The starting design is a 71-residue minibinder with four helices and a short strand, set against a bacterial XRE family transcriptional regulator. Nothing here has been assayed: the structures and every effect on binding are a model's predictions.

The target's sequence: METNGAVLTKSSRIFECMFEDENVMKQSIALRIKYQMKKAKISQPELAMVLGCSKDTVFSYVHGKTQEGNMNRDLLKKMAQYFKLDRYYFFNEYLIFIDTTDVPEYLRQMRKKENMSQRKFASKVHIPLSAYKKYETGDARLPERYWQHVKL

The starting binder's sequence: MTYEELQKEVDKYGLSEEEKKIFFAFVEEIDEIAEKNGGKVPAETLFKLADEKMPRSILEVFDHLYFTMLP

Predicted complex (target, then binder):
Amino acid sequence: METNGAVLTKSSRIFECMFEDENVMKQSIALRIKYQMKKAKISQPELAMVLGCSKDTVFSYVHGKTQEGNMNRDLLKKMAQYFKLDRYYFFNEYLIFIDTTDVPEYLRQMRKKENMSQRKFASKVHIPLSAYKKYETGDARLPERYWQHVKL
Amino acid sequence: MTYEELQKEVDKYGLSEEEKKIFFAFVEEIDEIAEKNGGKVPAETLFKLADEKMPRSILEVFDHLYFTMLP
């Protein structure tokens, strides 16, 4: 292996990485944010200023430290607006569902179509009854992990 | 950009010598993957490895360089 000064003159392609896969837009929210930030040449502190949030929030979104279903929908909409994209560009399927669905009514209709009590339906879909009752009344937001059990 | 040029840019951010060692080990790993993959690295692969290999102090430097240093 060469150990002379040639190592220091070696070229790096680290900044030439490619969003080559046309499906990159269907990847994680974090990857979509990175793509748009790179195109706009905007830093994380600058984006945080635009969004009116902390740079820590932007860092956590960019590096996938915030679970996608827990991301702030208003911030993601602001981000889409800033980059002049569709308002749901930075949403996953769950976030779209939460933003567009009367979740208590959705759950009630699913259960009633099967003629089940709350107890029987919660058991069927593997959601603890006490939590399920709260989702059906709207007292708590249906989390993404349980949405997976009841999505169509 | 050469490794010498990149070293000069990284030196501006106040990383420790150990942190720089970690950063350049990551750069070398990525360049090895790129060499085996026709000179390119998929963005998903790059960022997955960055998250795995580098603590936040180094990631912040990487992020700033990455998003502001465009050819």

The binder's first two helices lie against the target's N-terminal loop, from Leu8 to Phe15, and its strand pairs with the target's backbone at Met18. Its third and fourth helices meet the target's helical body around Lys34, Phe59 and His63. Each variant below is made from the running best and compared with it.

Is binding gained or reduced with p.Glu60Arg? Glu60, in the binder's fourth helix, rests against target Phe59. Reduced, the model predicts. Arginine keeps that contact and adds a salt bridge to target Asp56, so the contacts alone don't explain the loss. Binder Arg56 already pairs with that aspartate, and a second positive charge may compete with it.

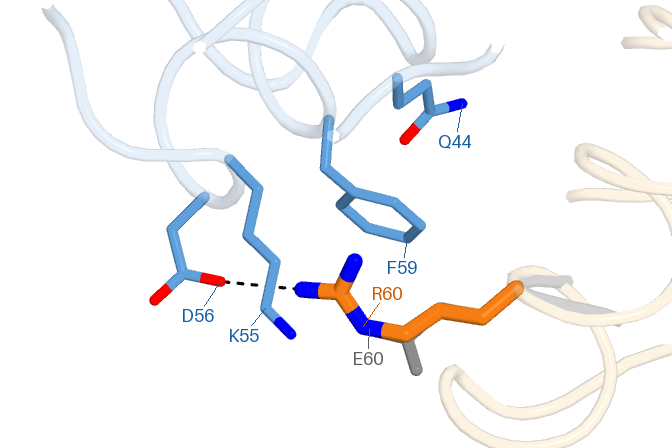
The p.Glu60Arg change near target Gln44, Lys55, Asp56 and Phe59, with the old side chain gray, the new one orange and target residues blue. The close-ups each come from a single predicted structure, whose polar contacts are dashed; the description keeps to bonds found in a majority of the models.

Would p.Leu59Phe be considered an affinity-maturing change? Leu59, in the same helix, packs against the target's Phe59 and His63. No, predicted affinity erodes sharply. The new ring touches the same residues, but binder Asp51 loses its hydrogen bond to target His63 and pairs with target Lys65 instead. A rigid aromatic ring is probably too bulky for a spot that leucine fits.

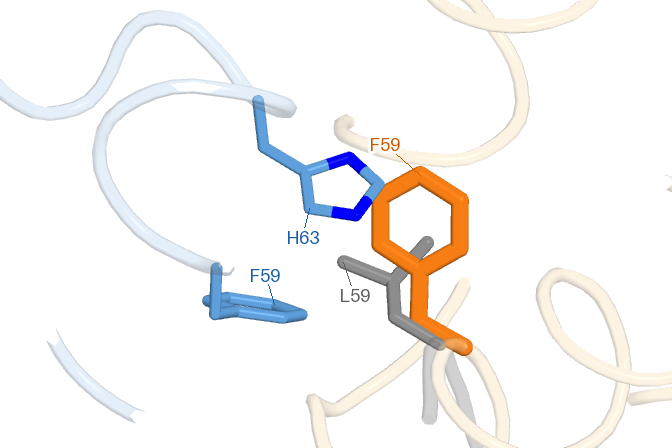
The p.Leu59Phe change beside target Phe59 and His63.

Would p.Thr2Tyr hurt the binder's grip on the target? Thr2, in the binder's N-terminal tail, touches target Thr9. No, modelled binding holds steady. Tyrosine finds no lasting partner, and binder Met1 lets go of target Ser12 and Phe15, which suggests that these tail contacts contribute little.

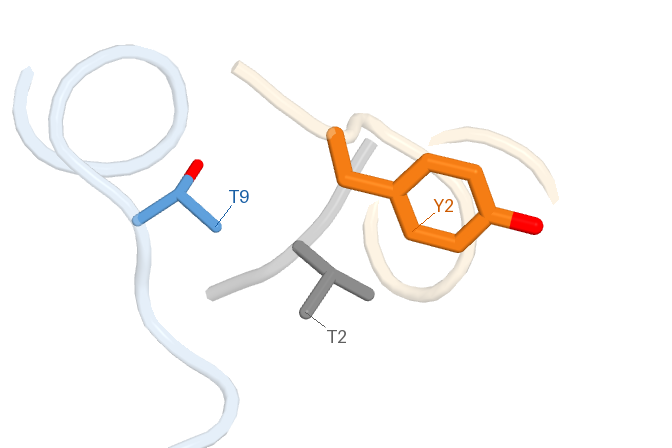
The p.Thr2Tyr change near target Thr9, with the old binder laid onto the new pose.

Is binding gained or reduced with p.Asp31Asn? Asp31, in the binder's second helix, hydrogen-bonds to target Ser12 and the backbone of Arg13. Neither; the prediction is essentially unchanged. Asparagine bonds to the backbone of target Ser11 and Arg13 and still lies against Ser12. The negative charge appears dispensable, since a neutral amide of similar size does as well.

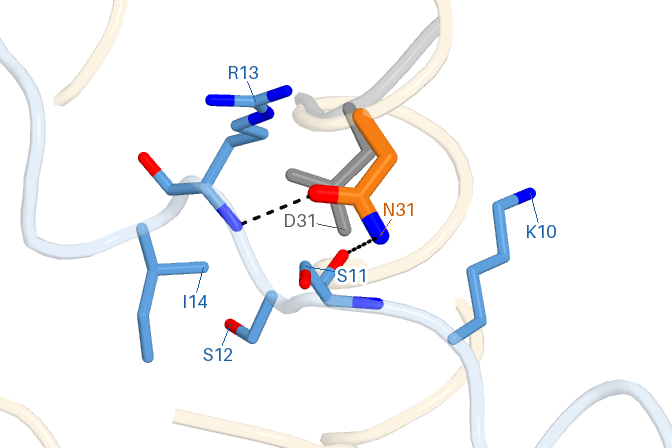
The p.Asp31Asn change beside the target's Lys10 to Ile14.

Would p.Val41Ile mature the binder's affinity? Val41, in the binder's strand, pairs backbone to backbone with target Met18. No, computed affinity stays flat. Isoleucine keeps the pairing and also reaches target Cys17. Both residues are beta-branched and suit a strand, and the extra carbon seems to add little.

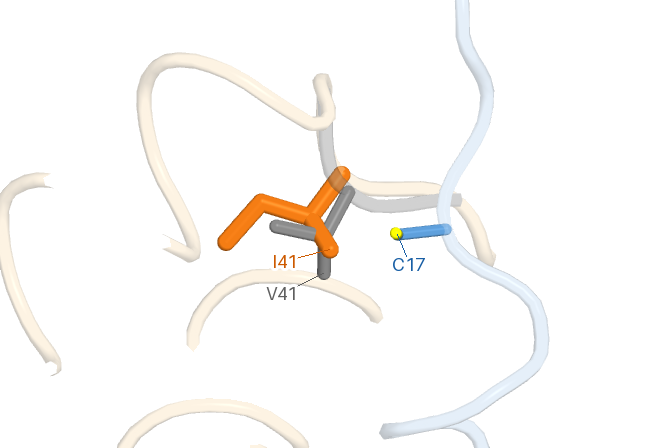
The p.Val41Ile change beside target Cys17.

Would p.Gly39Asp loosen the binder's hold? Gly39, in the loop before the binder's strand, hydrogen-bonds through its backbone to target Arg13. No, binding is expected to stay about the same. Aspartate replaces that bond with a salt bridge to the same arginine, apparently an even trade of polar contacts.

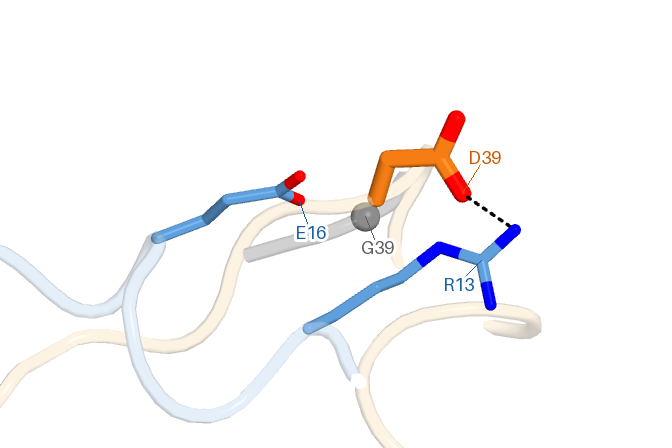
The p.Gly39Asp change near target Arg13 and Glu16.

Is binding gained or reduced with p.Leu70Met? Leu70, in the binder's C-terminal tail, leans on target Lys41. Neither, according to the model. Methionine settles against target Phe15 instead, so the tail seems able to switch partners at little cost or benefit.

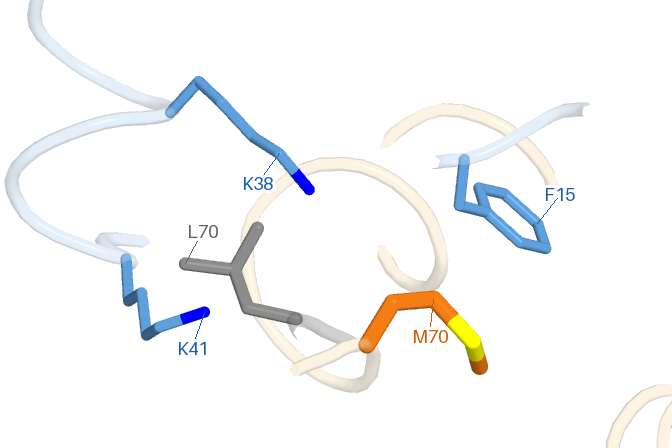
The p.Leu70Met change among target Phe15, Lys38 and Lys41.

Would p.Glu4Gln count as affinity-maturing? Glu4, in the binder's first helix, touches target Leu8 and shares a backbone hydrogen bond with it. No, predicted affinity stays level. Glutamine preserves both interactions, neither of which obviously needs a charge.

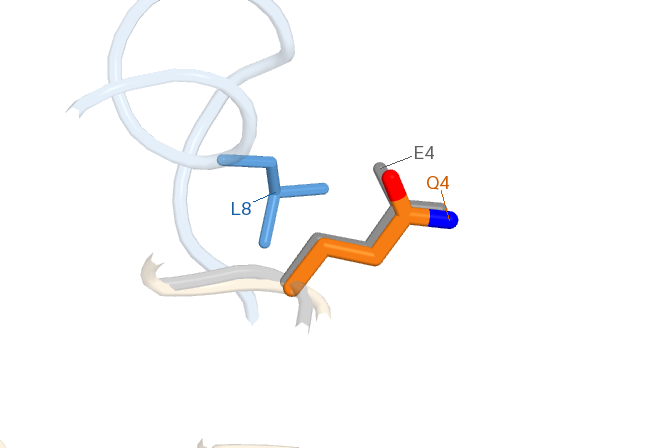
The p.Glu4Gln change beside target Leu8.

Would p.Phe47Glu hurt the binder's grip? Phe47, in the binder's third helix, lies against target Lys34. Yes, modelled binding weakens greatly. Glutamate forms a salt bridge with the lysine, but the ring's packing is gone, as are the contacts of binder Gly39 with target Arg13 and binder Lys40 with target Met18. Lysine has a long hydrocarbon stem, and covering it with a nonpolar ring probably matters more here than matching its charge.

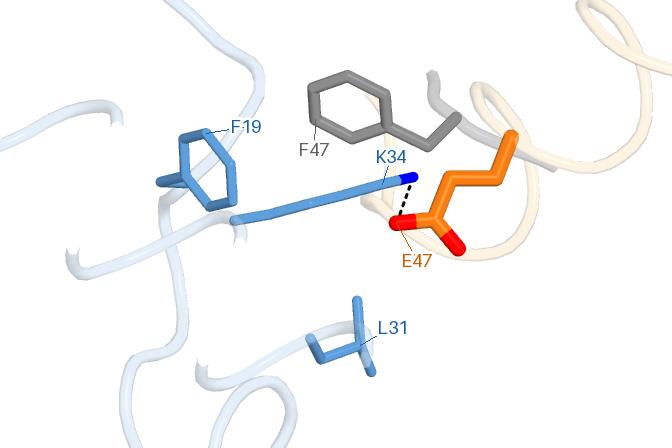
The p.Phe47Glu change among target Phe19, Leu31 and Lys34.

Is binding gained or reduced with p.Thr2Ile? This again replaces the binder threonine that touches target Thr9. Neither; computed binding hardly moves. Like tyrosine, isoleucine makes no stable contact, and binder Met1 again leaves target Ser12 and Phe15. There seems to be no pocket here for a larger hydrophobic group.

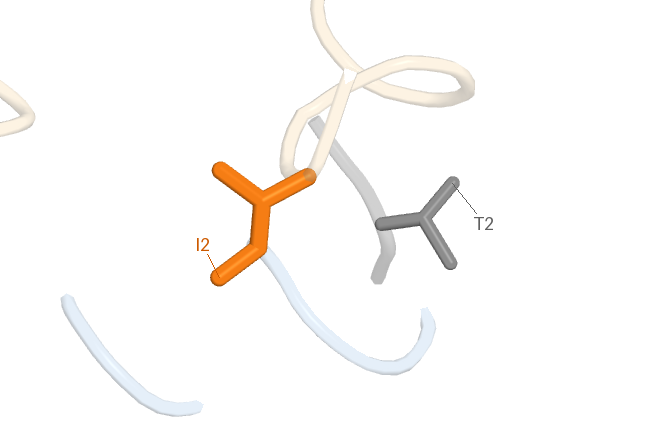
The p.Thr2Ile change, with the old binder laid onto the new pose and no target residue close enough to draw.

Would p.Leu70Ile be an affinity-maturing change? The binder's tail leucine still rests on target Lys41. No, affinity is expected to stay flat. Isoleucine keeps that contact, and together with the methionine result this suggests that the exact shape of a hydrophobic side chain matters little here.

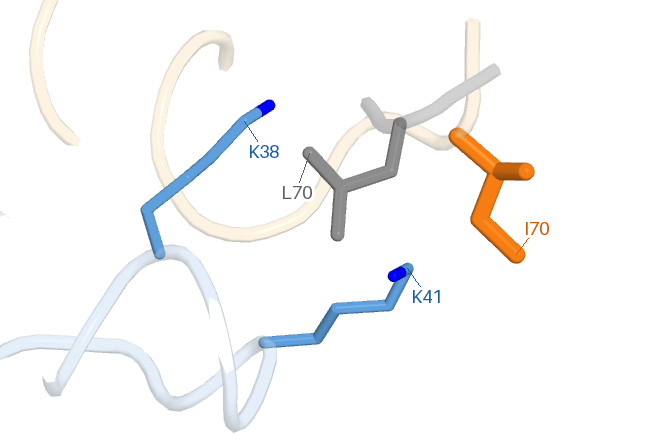
The p.Leu70Ile change near target Lys38 and Lys41.

Would p.Phe26Tyr weaken the binder's hold? Phe26, in the binder's second helix, packs against target Ile14. No, predicted binding holds steady. Tyrosine offers Ile14 the same kind of ring, and its hydroxyl finds no hydrogen-bond partner on the target.

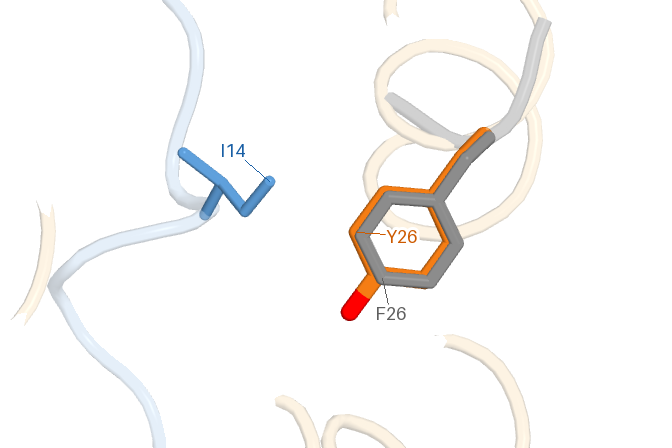
The p.Phe26Tyr change beside target Ile14.

Is binding gained or reduced with p.Glu35Lys? Glu35, also in the binder's second helix, has no consistent contact with the target. Neither; the model sees little difference. Lysine stays clear of the target too, which is probably why the charge reversal is tolerated. Contacts from the binder's N-terminus to target Leu8 and Thr9 drop away without evident cost.

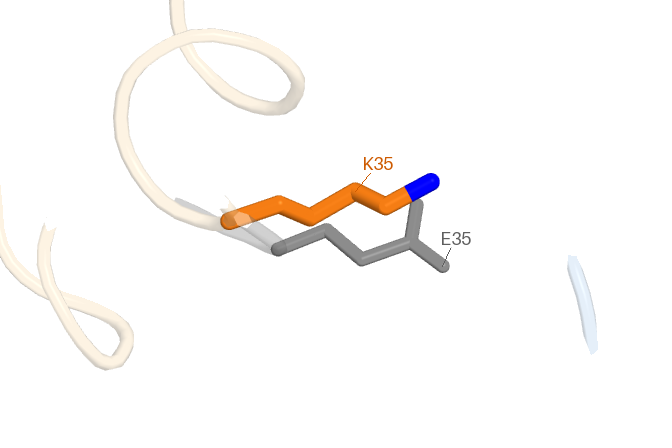
The p.Glu35Lys change, with no target residue close enough to draw.

Would p.Leu65Asn mature affinity? Leu65, in the binder's fourth helix, touches target Phe15. No, computed affinity is about the same. Asparagine still meets Phe15, so this contact may not need a hydrophobic side chain. Binder Val41 loses its backbone bond to target Met18 while binder Tyr66 gains a hydrogen bond to the backbone of target Cys17, perhaps in compensation.

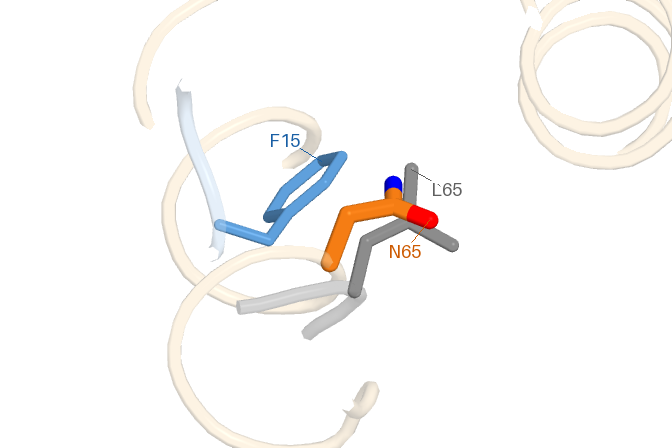
The p.Leu65Asn change beside target Phe15.

Would p.Pro42Tyr hurt the binder's grip? Pro42, in the binder's strand, only grazes target Met18. No, it is predicted to improve it, and this variant becomes the running best. Tyrosine lies across the target's Met18, Phe19 and Glu20, and binder Phe47 now also reaches target His63. The broad ring likely helps by covering surface that proline leaves open, enough to outweigh binder Glu44 coming close to the like-charged target Glu20.

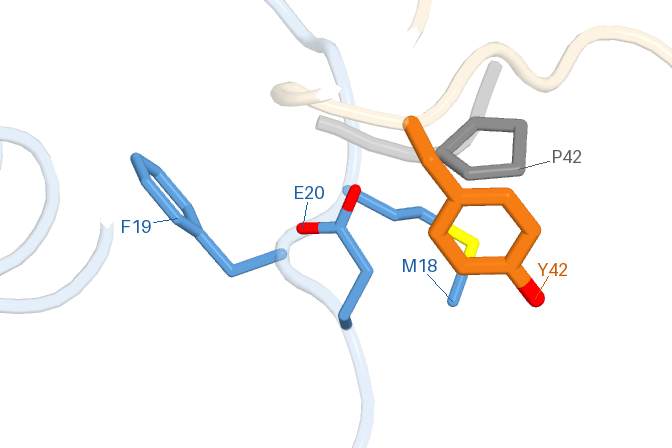
The p.Pro42Tyr change against target Met18, Phe19 and Glu20.

Is binding gained or reduced with p.Asp31Met, added on top of Tyr42? Binder Asp31 still hydrogen-bonds to target Ser12 and the backbone of Arg13. Gained, the model predicts, and the variant carrying both changes is the new running best. Methionine gives up those bonds and packs against target Leu8 and Ile14, while binder Met1 shifts its backbone pairing from target Ser12 to Ile14. Since asparagine made no difference, the gain probably comes from hydrophobic packing and not merely from losing the charge.

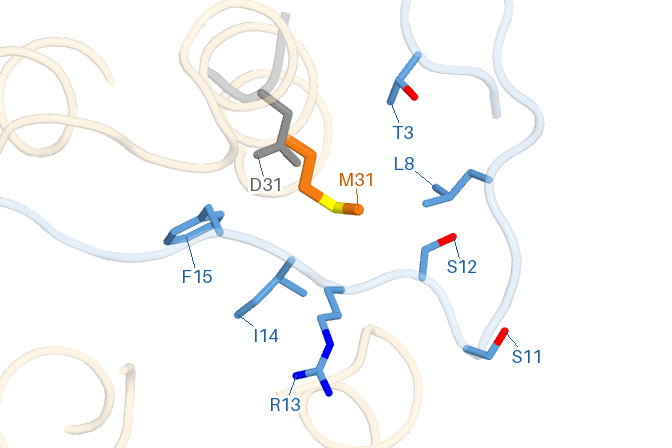
The p.Asp31Met change near target Leu8 and the stretch from Ser11 to Phe15.

Would p.Ala34Leu be considered affinity-maturing? Ala34, in the binder's second helix, just brushes target Phe15. No, modelled affinity erodes, and the change is dropped. Leucine touches target Val7, but the binder shifts its pose, losing the contacts of its Met1 with target Ile14 and its Thr2 with target Ser11. The larger side chain may not fit the arrangement the target's loop has taken around binder Met31.

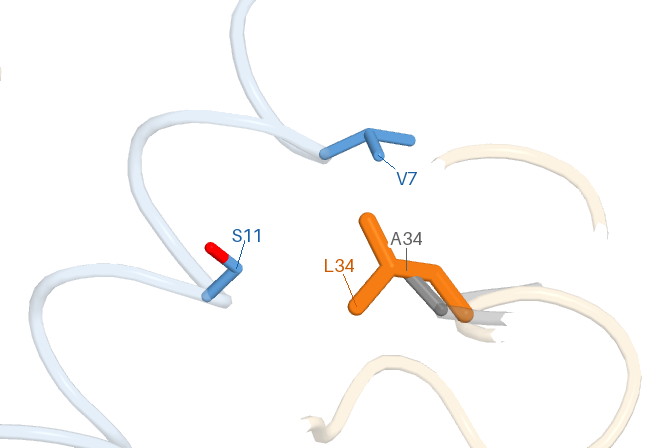
The p.Ala34Leu change near target Val7 and Ser11, with the old binder laid onto the new pose.

Would p.Phe47His hurt the binder's grip? In the running best, Phe47 packs against both Lys34 and His63 of the target. Yes, predicted binding weakens, so phenylalanine stays. Histidine keeps the contact with Lys34 but not with His63, and binder Tyr42 slips off target Phe19. As with glutamate, a smaller and more polar side chain seems a poor substitute for the nonpolar ring.

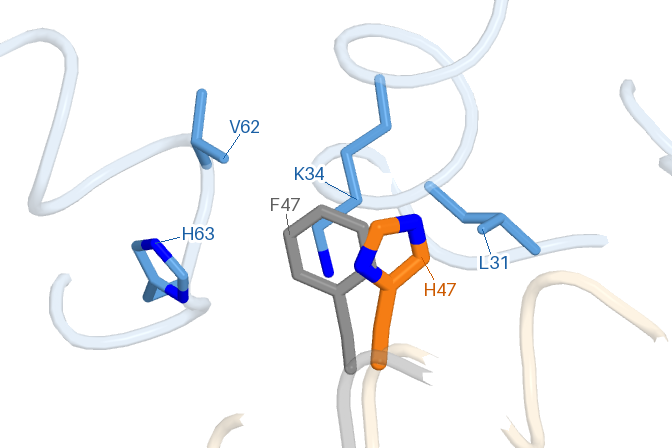
The p.Phe47His change among target Leu31, Lys34, Val62 and His63.

The best design overall is p.Asp31Met/p.Pro42Tyr. It is predicted to bind far better than the starting design, and its interface is modelled with confidence.

Its sequence: MTYEELQKEVDKYGLSEEEKKIFFAFVEEIMEIAEKNGGKVYAETLFKLADEKMPRSILEVFDHLYFTMLP

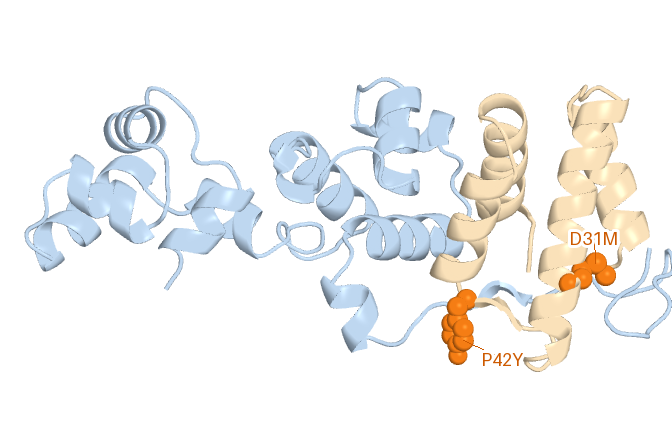
The whole final complex, with the target pale blue, the binder pale orange and the side chains that differ from the start shown as orange spheres.

For this target, the predictions favor nonpolar and aromatic packing at a few binder positions. Position 31 does best with a flexible hydrophobic side chain such as methionine, reaching target Leu8 and Ile14. Position 42 benefits from a broad ring over target Met18 to Glu20, next to the backbone pairing that joins the binder's strand to target Glu16 and Met18. Position 47 prefers phenylalanine against target Lys34 and His63, and position 59 prefers leucine against target Phe59 and His63. Around these, binder Asp51 and Asp63 hydrogen-bond to target His63, binder Arg56 pairs with target Asp56, and binder Tyr66 and Phe67 pack against target Lys38, though no variant tests them.

The predictions argue against extra bulk at binder positions 34 and 59, polar replacements at 47 and arginine at 60. None of the variants that give the changed residue a salt bridge improves computed binding, so a nearby opposite charge is a weak guide here. Binder positions 2, 4, 26, 35, 39, 41, 65 and 70 tolerate the changes tried but gain nothing from them. The predicted gains come from covering open hydrophobic surface on the target's N-terminal loop and strand while leaving the packing on its helices intact.